# Substitutions in a nanobody directed at Lutispora rubrerythrin

The target was rubrerythrin from Lutispora, possibly a single domain of the full protein.

Target sequence: MNNNPQIEAKNLSILEDQLNYEALAVKKYRQAAQQCTNQELTTICNDAAAKHKAHFDQLLGYLNSHK

The site was a mostly helical surface that combined acidic and amide side chains with hydrophobic patches. The binder was a 126-residue nanobody (VHH), numbered here sequentially rather than by an antibody scheme.

Starting design: QVQLVESGGGLVQAGDSLRLSCAASGRTIIDYSMGWFRQALGKEREFVAVIRRGSGATYYTDSVKGRFTISRDNAKNTVYLQMNSLKPEDTAVYYCARLILIIDPDGELTFQYLYWGQGTQVTVSS

In silico complex, binder last:
């Protein structure tokens, strides 16, 4: 049994919404990177995808550790 | 705490329709992603349909697309599963659940279940 308090219903809804936002952003930046013909833009899109993936992982980690 | 109560199950013949209801107590269902799951004898519980919180976007497992419709009535705080063209393969206990719906970066649905109902039996005979 973990020591973290359960997440309030309002905050669970916020986490659900933000998780889905971050995941969509990852998907879209990865798609954009695959379509770019400019290497600088490809790098920017891949970097943005990585940042959103990190946000997604942090939020998911918080959700999983507070169930 | 939220309670979920399923009803509307029964014994029907192949080709018939049934409507399952999931009445929620406490918080308004528009605030929750809600889903229907089923478990046939000797099998694991499987995803059937989900309705996303707020927007009401719906998602279905392939085997029920075109036959089942998930919906909600906010005034009655109830989620429904309309099941048409029932087949013997649809025989199962149907569970309503409050869940966290996650669409991962690859577009795949995953669920984290928060509350389950007790289930309602649907039996479809030939």
């Amino acid at each position: 049994m973990n020591n973290n308090p359960q997440i309030e219903a309002k905050n669970l809804s916020i986490l659900e919404d933000q998780l889905n936002y971050e995941a969509l952003a990852v998907k879209k930046y990865r798609q954009a990177a695959q379509q770019c013909t400019n290497q600088e833009l490809t790098t920017i899109c891949n970097d943005a995808a990585a940042k959103h993936k990190a946000h997604f992982d942090q939020l998911l980690g918080y959700l999983n550790s507070h169930k | 705490q939220v309670q979920l109560v399923e009803s509307g199950g029964g014994l029907v013949q192949a080709g018939d329709s049934l409507r399952l209801s999931c009445a929620a107590s406490g918080r308004t269902i528009i605030d929750y992603s809600m889903g229907w799951f089923r478990q046939a004898l000797g099998k694991e519980r499987e995803f059937v349909a989900v309705i996303r919180r707020g927007s009401g976007a719906t998602y279905y497992t392939d085997s029920v697309k075109g036959r089942f419709t998930i919906s909600r009535d906010n005034a009655k705080n109830t989620v429904y599963l309309q099941m048409n063209s029932l087949k013997p393969e649809d025989t199962a206990v149907y569970y309503c659940a409050r869940l966290i719906l996650i669409i991962d970066p690859d577009g795949e649905l995953t669920f984290q279940y928060l509350y389950w109902g007790q289930g309602t039996q649907v039996t479809v005979s030939s």

At the start, binder S33 in CDR1 hydrogen-bonded to target E16. Binder R53 in CDR2 lay against target S13 and E16 and formed a salt bridge with D17. CDR3 supplied the rest. The backbone of L101 hydrogen-bonded to target E16 and N20, and that of I103 to target N20. I100, I102, P105 and L114 together covered target L12, E16, L19, A23, V26 and F56, while binder Q112 touched target L63 and hydrogen-bonded to N64.

All structures and binding changes were computed by prediction, and none was measured at the bench. Each mutant was built on and compared with the best design so far, called the template.

1. In models of the complex, the Y113R mutant bound more favorably than the starting design. Y113, in CDR3, had made no steady contact with the target. The arginine hydrogen-bonded to the backbone of target L63 and H66 and rested against L63 and K67. Its positive charge probably suited the carbonyls exposed at the end of the last target helix. Elsewhere, binder Y32 met target L12, and binder R53 gained a hydrogen bond to the target S13 backbone and exchanged packing on E16 for a salt bridge. This mutant became the template.

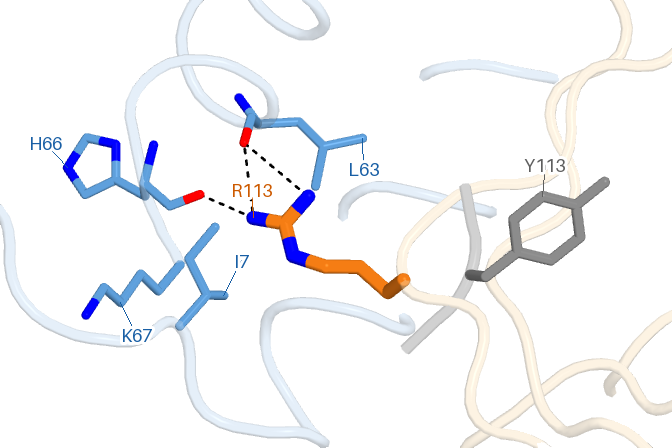
Y113R beside target I7, L63, H66 and K67, with the old side chain in gray, the new one in orange and target residues in blue. In every panel, a dashed line is a polar contact in that particular model; only those that persist from model to model count as bonds in the text.

2. Relative to the template, R52K was predicted to bind about the same. In CDR2, the arginine had leaned on target N20, whereas the lysine formed a salt bridge with target D17. One contact apparently made up for the other, and R52 was kept.

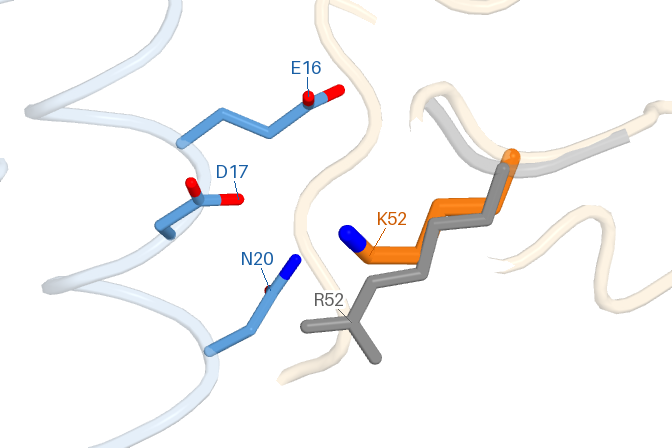
R52K with target E16, D17 and N20.

3. In the L101R mutant, the binder's predicted hold on the target was far weaker. The leucine's backbone had hydrogen-bonded to target E16 and N20, but the mutant could not be placed reliably on the target, so its contacts were unknown. A long, charged side chain may have disturbed this central stretch of CDR3.

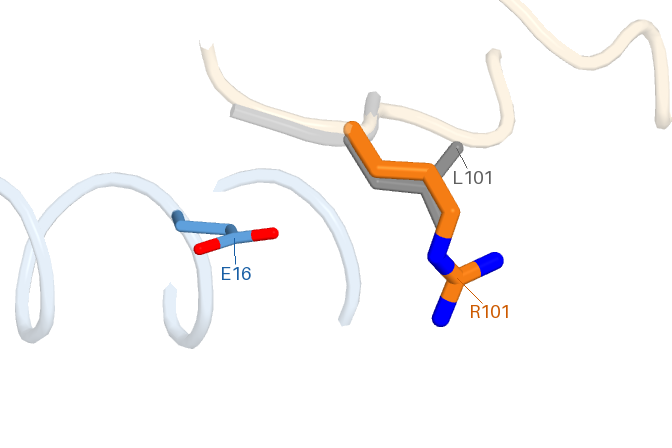
L101R near target E16.

4. The I100Q substitution reduced predicted affinity for the target. The CDR3 isoleucine had packed against target L12 and E16. Glutamine touched target E16 and L63 and hydrogen-bonded to the L12 backbone. Binder Y32 and R53 lost the contacts gained in mutant 1, although I102 and P105 added some packing. A polar amide seemed a poor replacement for hydrophobic contact with a leucine, and I100 stayed.

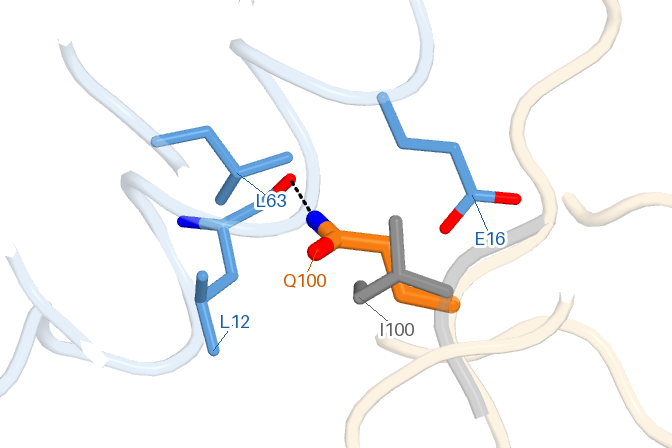
I100Q among target L12, E16 and L63.

5. In the modelled complex, the D104S mutant bound about as favorably as the template. Aspartate and serine both only grazed target A23 and F56, suggesting that neither contributed much at this CDR3 position. A salt bridge appeared between binder D106 and target R30 without evident benefit, and the substitution was not kept.

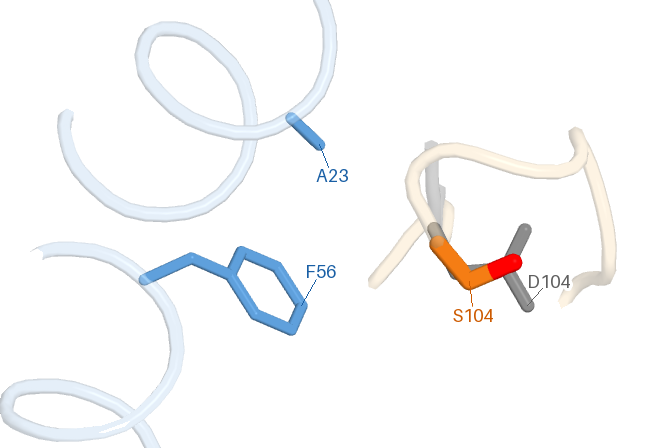
D104S beside target A23 and F56.

6. Compared with the template, I102V was expected to bind about equally well. Isoleucine had reached from CDR3 to target L19 and F56, while the shorter valine retained only F56. The L19 contact therefore appeared dispensable, but with nothing gained, the template stood.

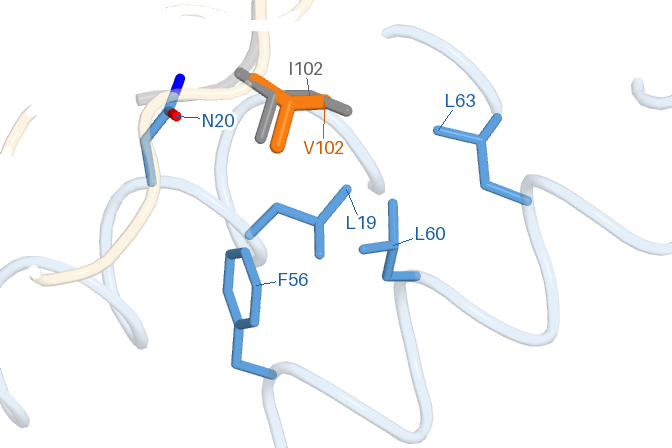
I102V with target L19, N20, F56, L60 and L63.

7. In the S33L+D104E mutant, the computed hold on the target was much weaker. Binder S33 had hydrogen-bonded to target E16, and binder D104 had brushed target A23 and F56. No dependable arrangement of the mutant complex emerged. A leucine side chain cannot make the serine's hydrogen bond, which offered one explanation, but neither substitution was tested alone.

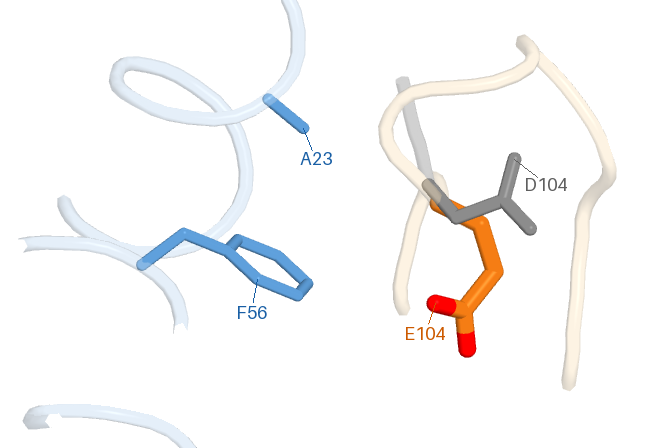
D104E, from S33L+D104E, near target A23 and F56.

8. The I100F+D104S substitutions sharply reduced predicted affinity. Phenylalanine lay against target L12 and E16 as isoleucine had, and binder position 104 still hardly met the target. Binder Y32 lost target L12, while binder D106 paired with target R30. Because D104S alone had been neutral, I100F was the likelier cause. The ring may have been too bulky, though the contacts changed too little to explain so large a loss.

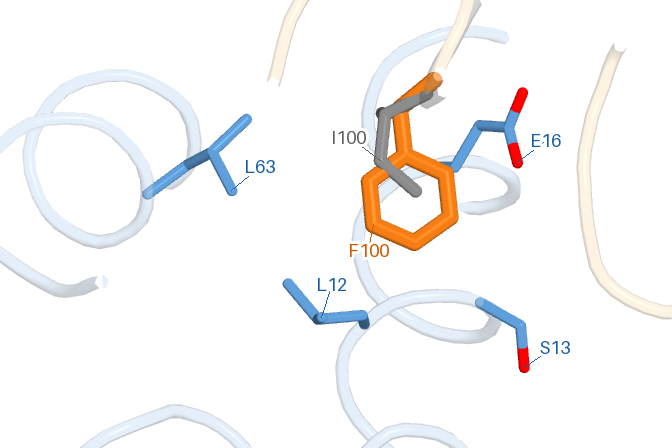
I100F, from I100F+D104S, with target L12, S13, E16 and L63.

9. Modelled with the target, the D31R mutant bound about as well as the template. The CDR1 aspartate had rested on target A9, and the arginine only skimmed target A9 and S13. Tolerance of a charge reversal suggested a peripheral position. The template was unchanged.

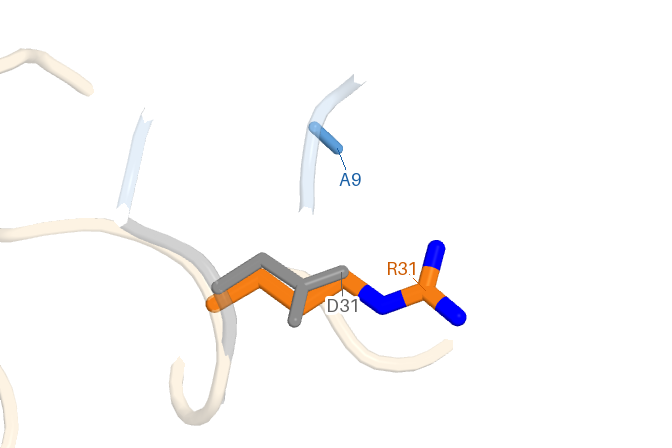
D31R near target A9.

10. Relative to the template, R53P+L101Y was predicted to bind far worse. Binder R53 had formed salt bridges with target E16 and D17 and a hydrogen bond to the S13 backbone, whereas proline scarcely reached S13. Binder position 101 lost its backbone hydrogen bonds to target E16 and N20. Binder Y32 and R52 also came away from target L12 and N20, respectively. The loss of so much of the polar network probably explained the result, but this mutant could not separate the two substitutions.

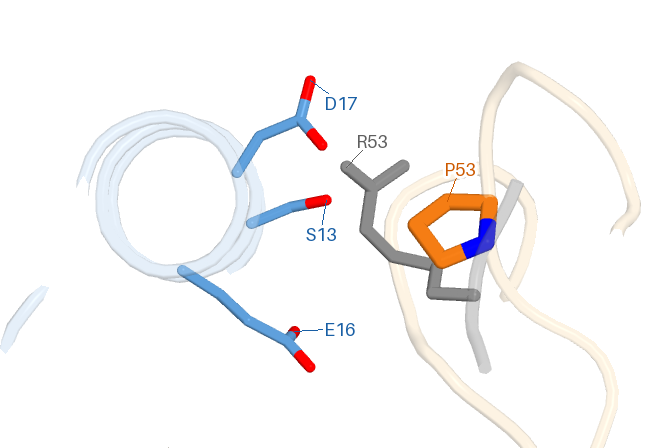
R53P, from R53P+L101Y, with target S13, E16 and D17.

11. In the R113W mutant, the modelled grip on the target was weaker. Tryptophan spread across target I7, L12, L63, H66 and K67 but lacked the arginine's hydrogen bonds to the L63 and H66 backbone. Binder Q112 also lost its hydrogen bond to target N64. Polar bonding at this helix end seemed worth more than broader packing, and R113 was retained.

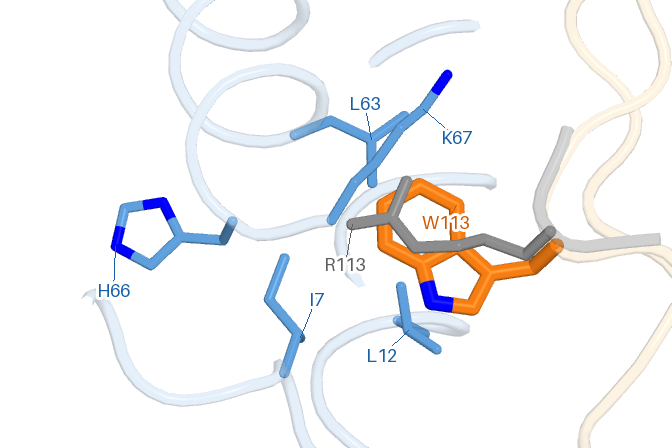
R113W among target I7, L12, L63, H66 and K67.

12. The L101V substitution was roughly neutral for predicted affinity. Valine preserved the backbone hydrogen bonds to target E16 and N20, so a smaller nonpolar side chain apparently supported the same loop geometry. It was not carried forward.

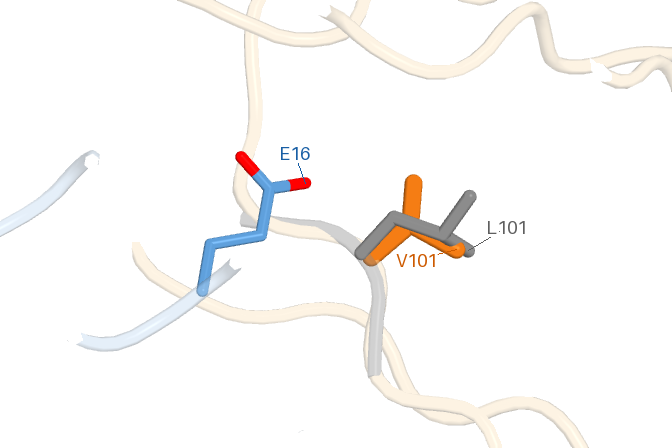
L101V beside target E16.

13. In the computed complex, the L101F mutant bound more favorably than the template. Phenylalanine made the same backbone hydrogen bonds to target E16 and N20, so its own contacts did not explain the gain. Elsewhere, the binder D31 backbone hydrogen-bonded to target S13, and binder P105 reached target K53. Binder R53 returned to its starting contacts, and binder Y32 left target L12. The ring may have subtly reseated the loops. This mutant, carrying Y113R+L101F, became the template.

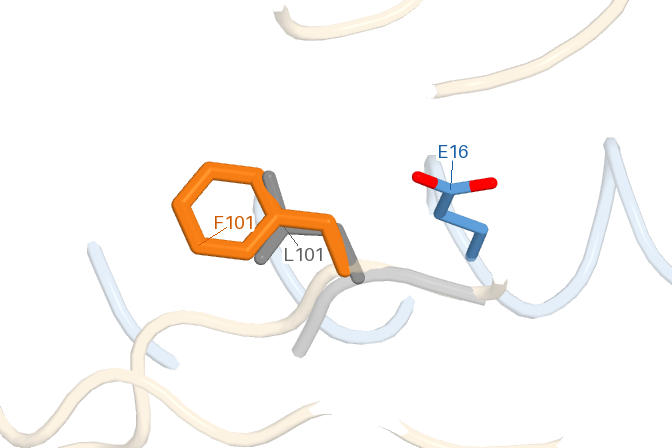
L101F near target E16.

14. Against the new template, D31N+D104M was predicted to bind better. Binder N31 gave up the backbone hydrogen bond to target S13 and made only glancing contact. Binder M104 packed against target F56, which the aspartate had merely grazed. The hydrogen bond from binder Q112 to target N64 was regained, while a salt bridge between binder D106 and target R30 was lost. Methionine against an aromatic ring was a plausible source of the gain, although neither substitution was isolated. Both entered the template.

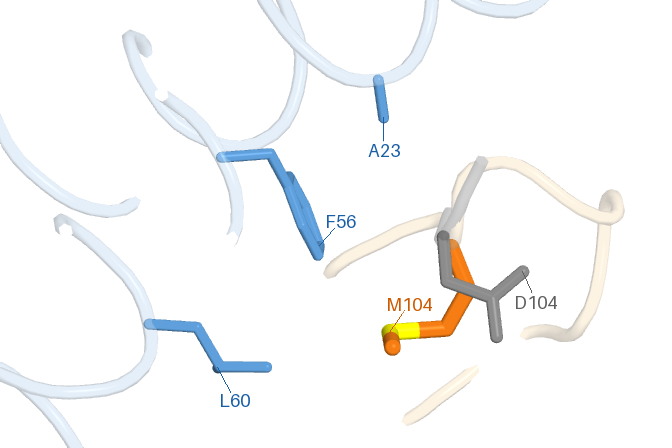
D104M, from D31N+D104M, with target A23, F56 and L60.

15. In the S33H mutant, the binder's expected hold was far weaker. Serine had hydrogen-bonded to target E16, and with histidine the binder found no trustworthy placement. Together with the S33L-containing mutant, this suggested that the position had room only for a small side chain. S33 was kept.

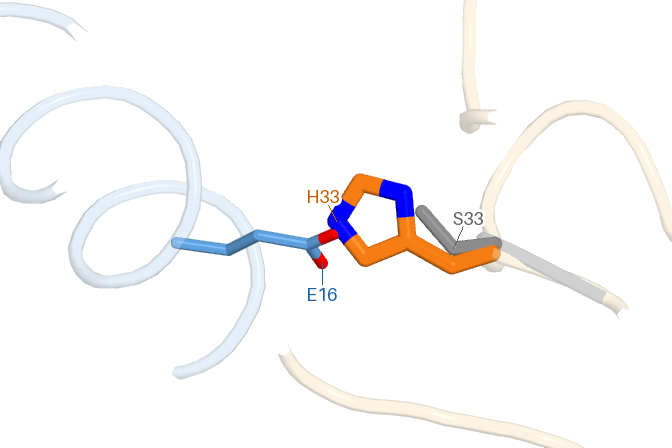
S33H near target E16, with the mutant laid onto the template's pose.

16. The F101Y substitution greatly reduced computed affinity. The backbone hydrogen bonds to target E16 and N20 persisted. Binder N31 and Y32 gained contact with target A9, binder R52 formed a salt bridge with target D17, and binder R53 lost its packing on target E16. These shifts did not account for the drop. Since leucine, valine and phenylalanine were accepted here and arginine was not, the added hydroxyl may have entered surroundings that favored nonpolar groups. F101 was retained.

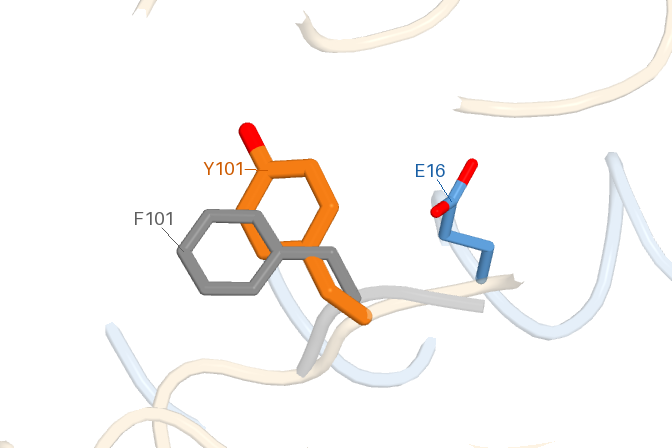
F101Y beside target E16.

The best design overall was mutant 14, which carried D31N+L101F+D104M+Y113R. It was predicted to bind far better than the starting design, and its interface was modelled with confidence.

Final design: QVQLVESGGGLVQAGDSLRLSCAASGRTIINYSMGWFRQALGKEREFVAVIRRGSGATYYTDSVKGRFTISRDNAKNTVYLQMNSLKPEDTAVYYCARLIFIIMPDGELTFQRLYWGQGTQVTVSS

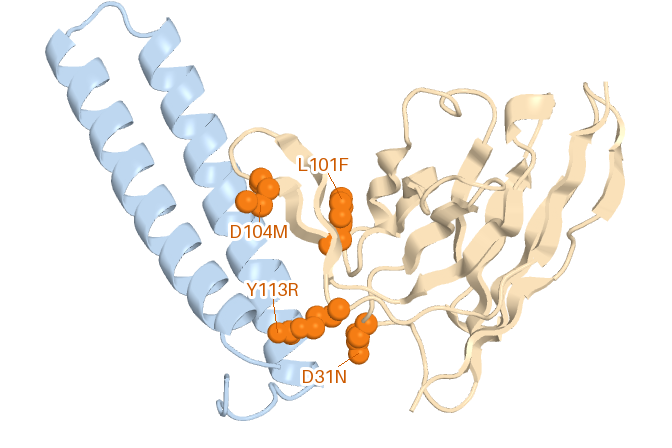
The whole final complex, with the target in pale blue, the binder in pale orange and the side chains that differ from the start as orange spheres.

The predictions favored a binder that met target E16, D17 and N20 with a polar network: a small hydrogen-bonding serine at binder position 33, arginine at 53, either arginine or lysine at 52, and the CDR3 backbone at 101 and 103. Around that network they favored nonpolar side chains. Binder I100 covered target L12, and phenylalanine did best at binder position 101. Target F56 was suited by isoleucine or valine at binder position 102, together with M104 and P105. At the end of the last target helix, binder R113 supplied hydrogen bonds to the backbone, alongside the bond from binder Q112 to target N64. Binder position 31 appeared permissive.

The predictions argued against bulky residues at binder position 33, glutamine or phenylalanine at 100, arginine or tyrosine at 101, and aromatics in place of R113. Proline at 53 was also suspect, although it was seen only alongside a tyrosine at 101.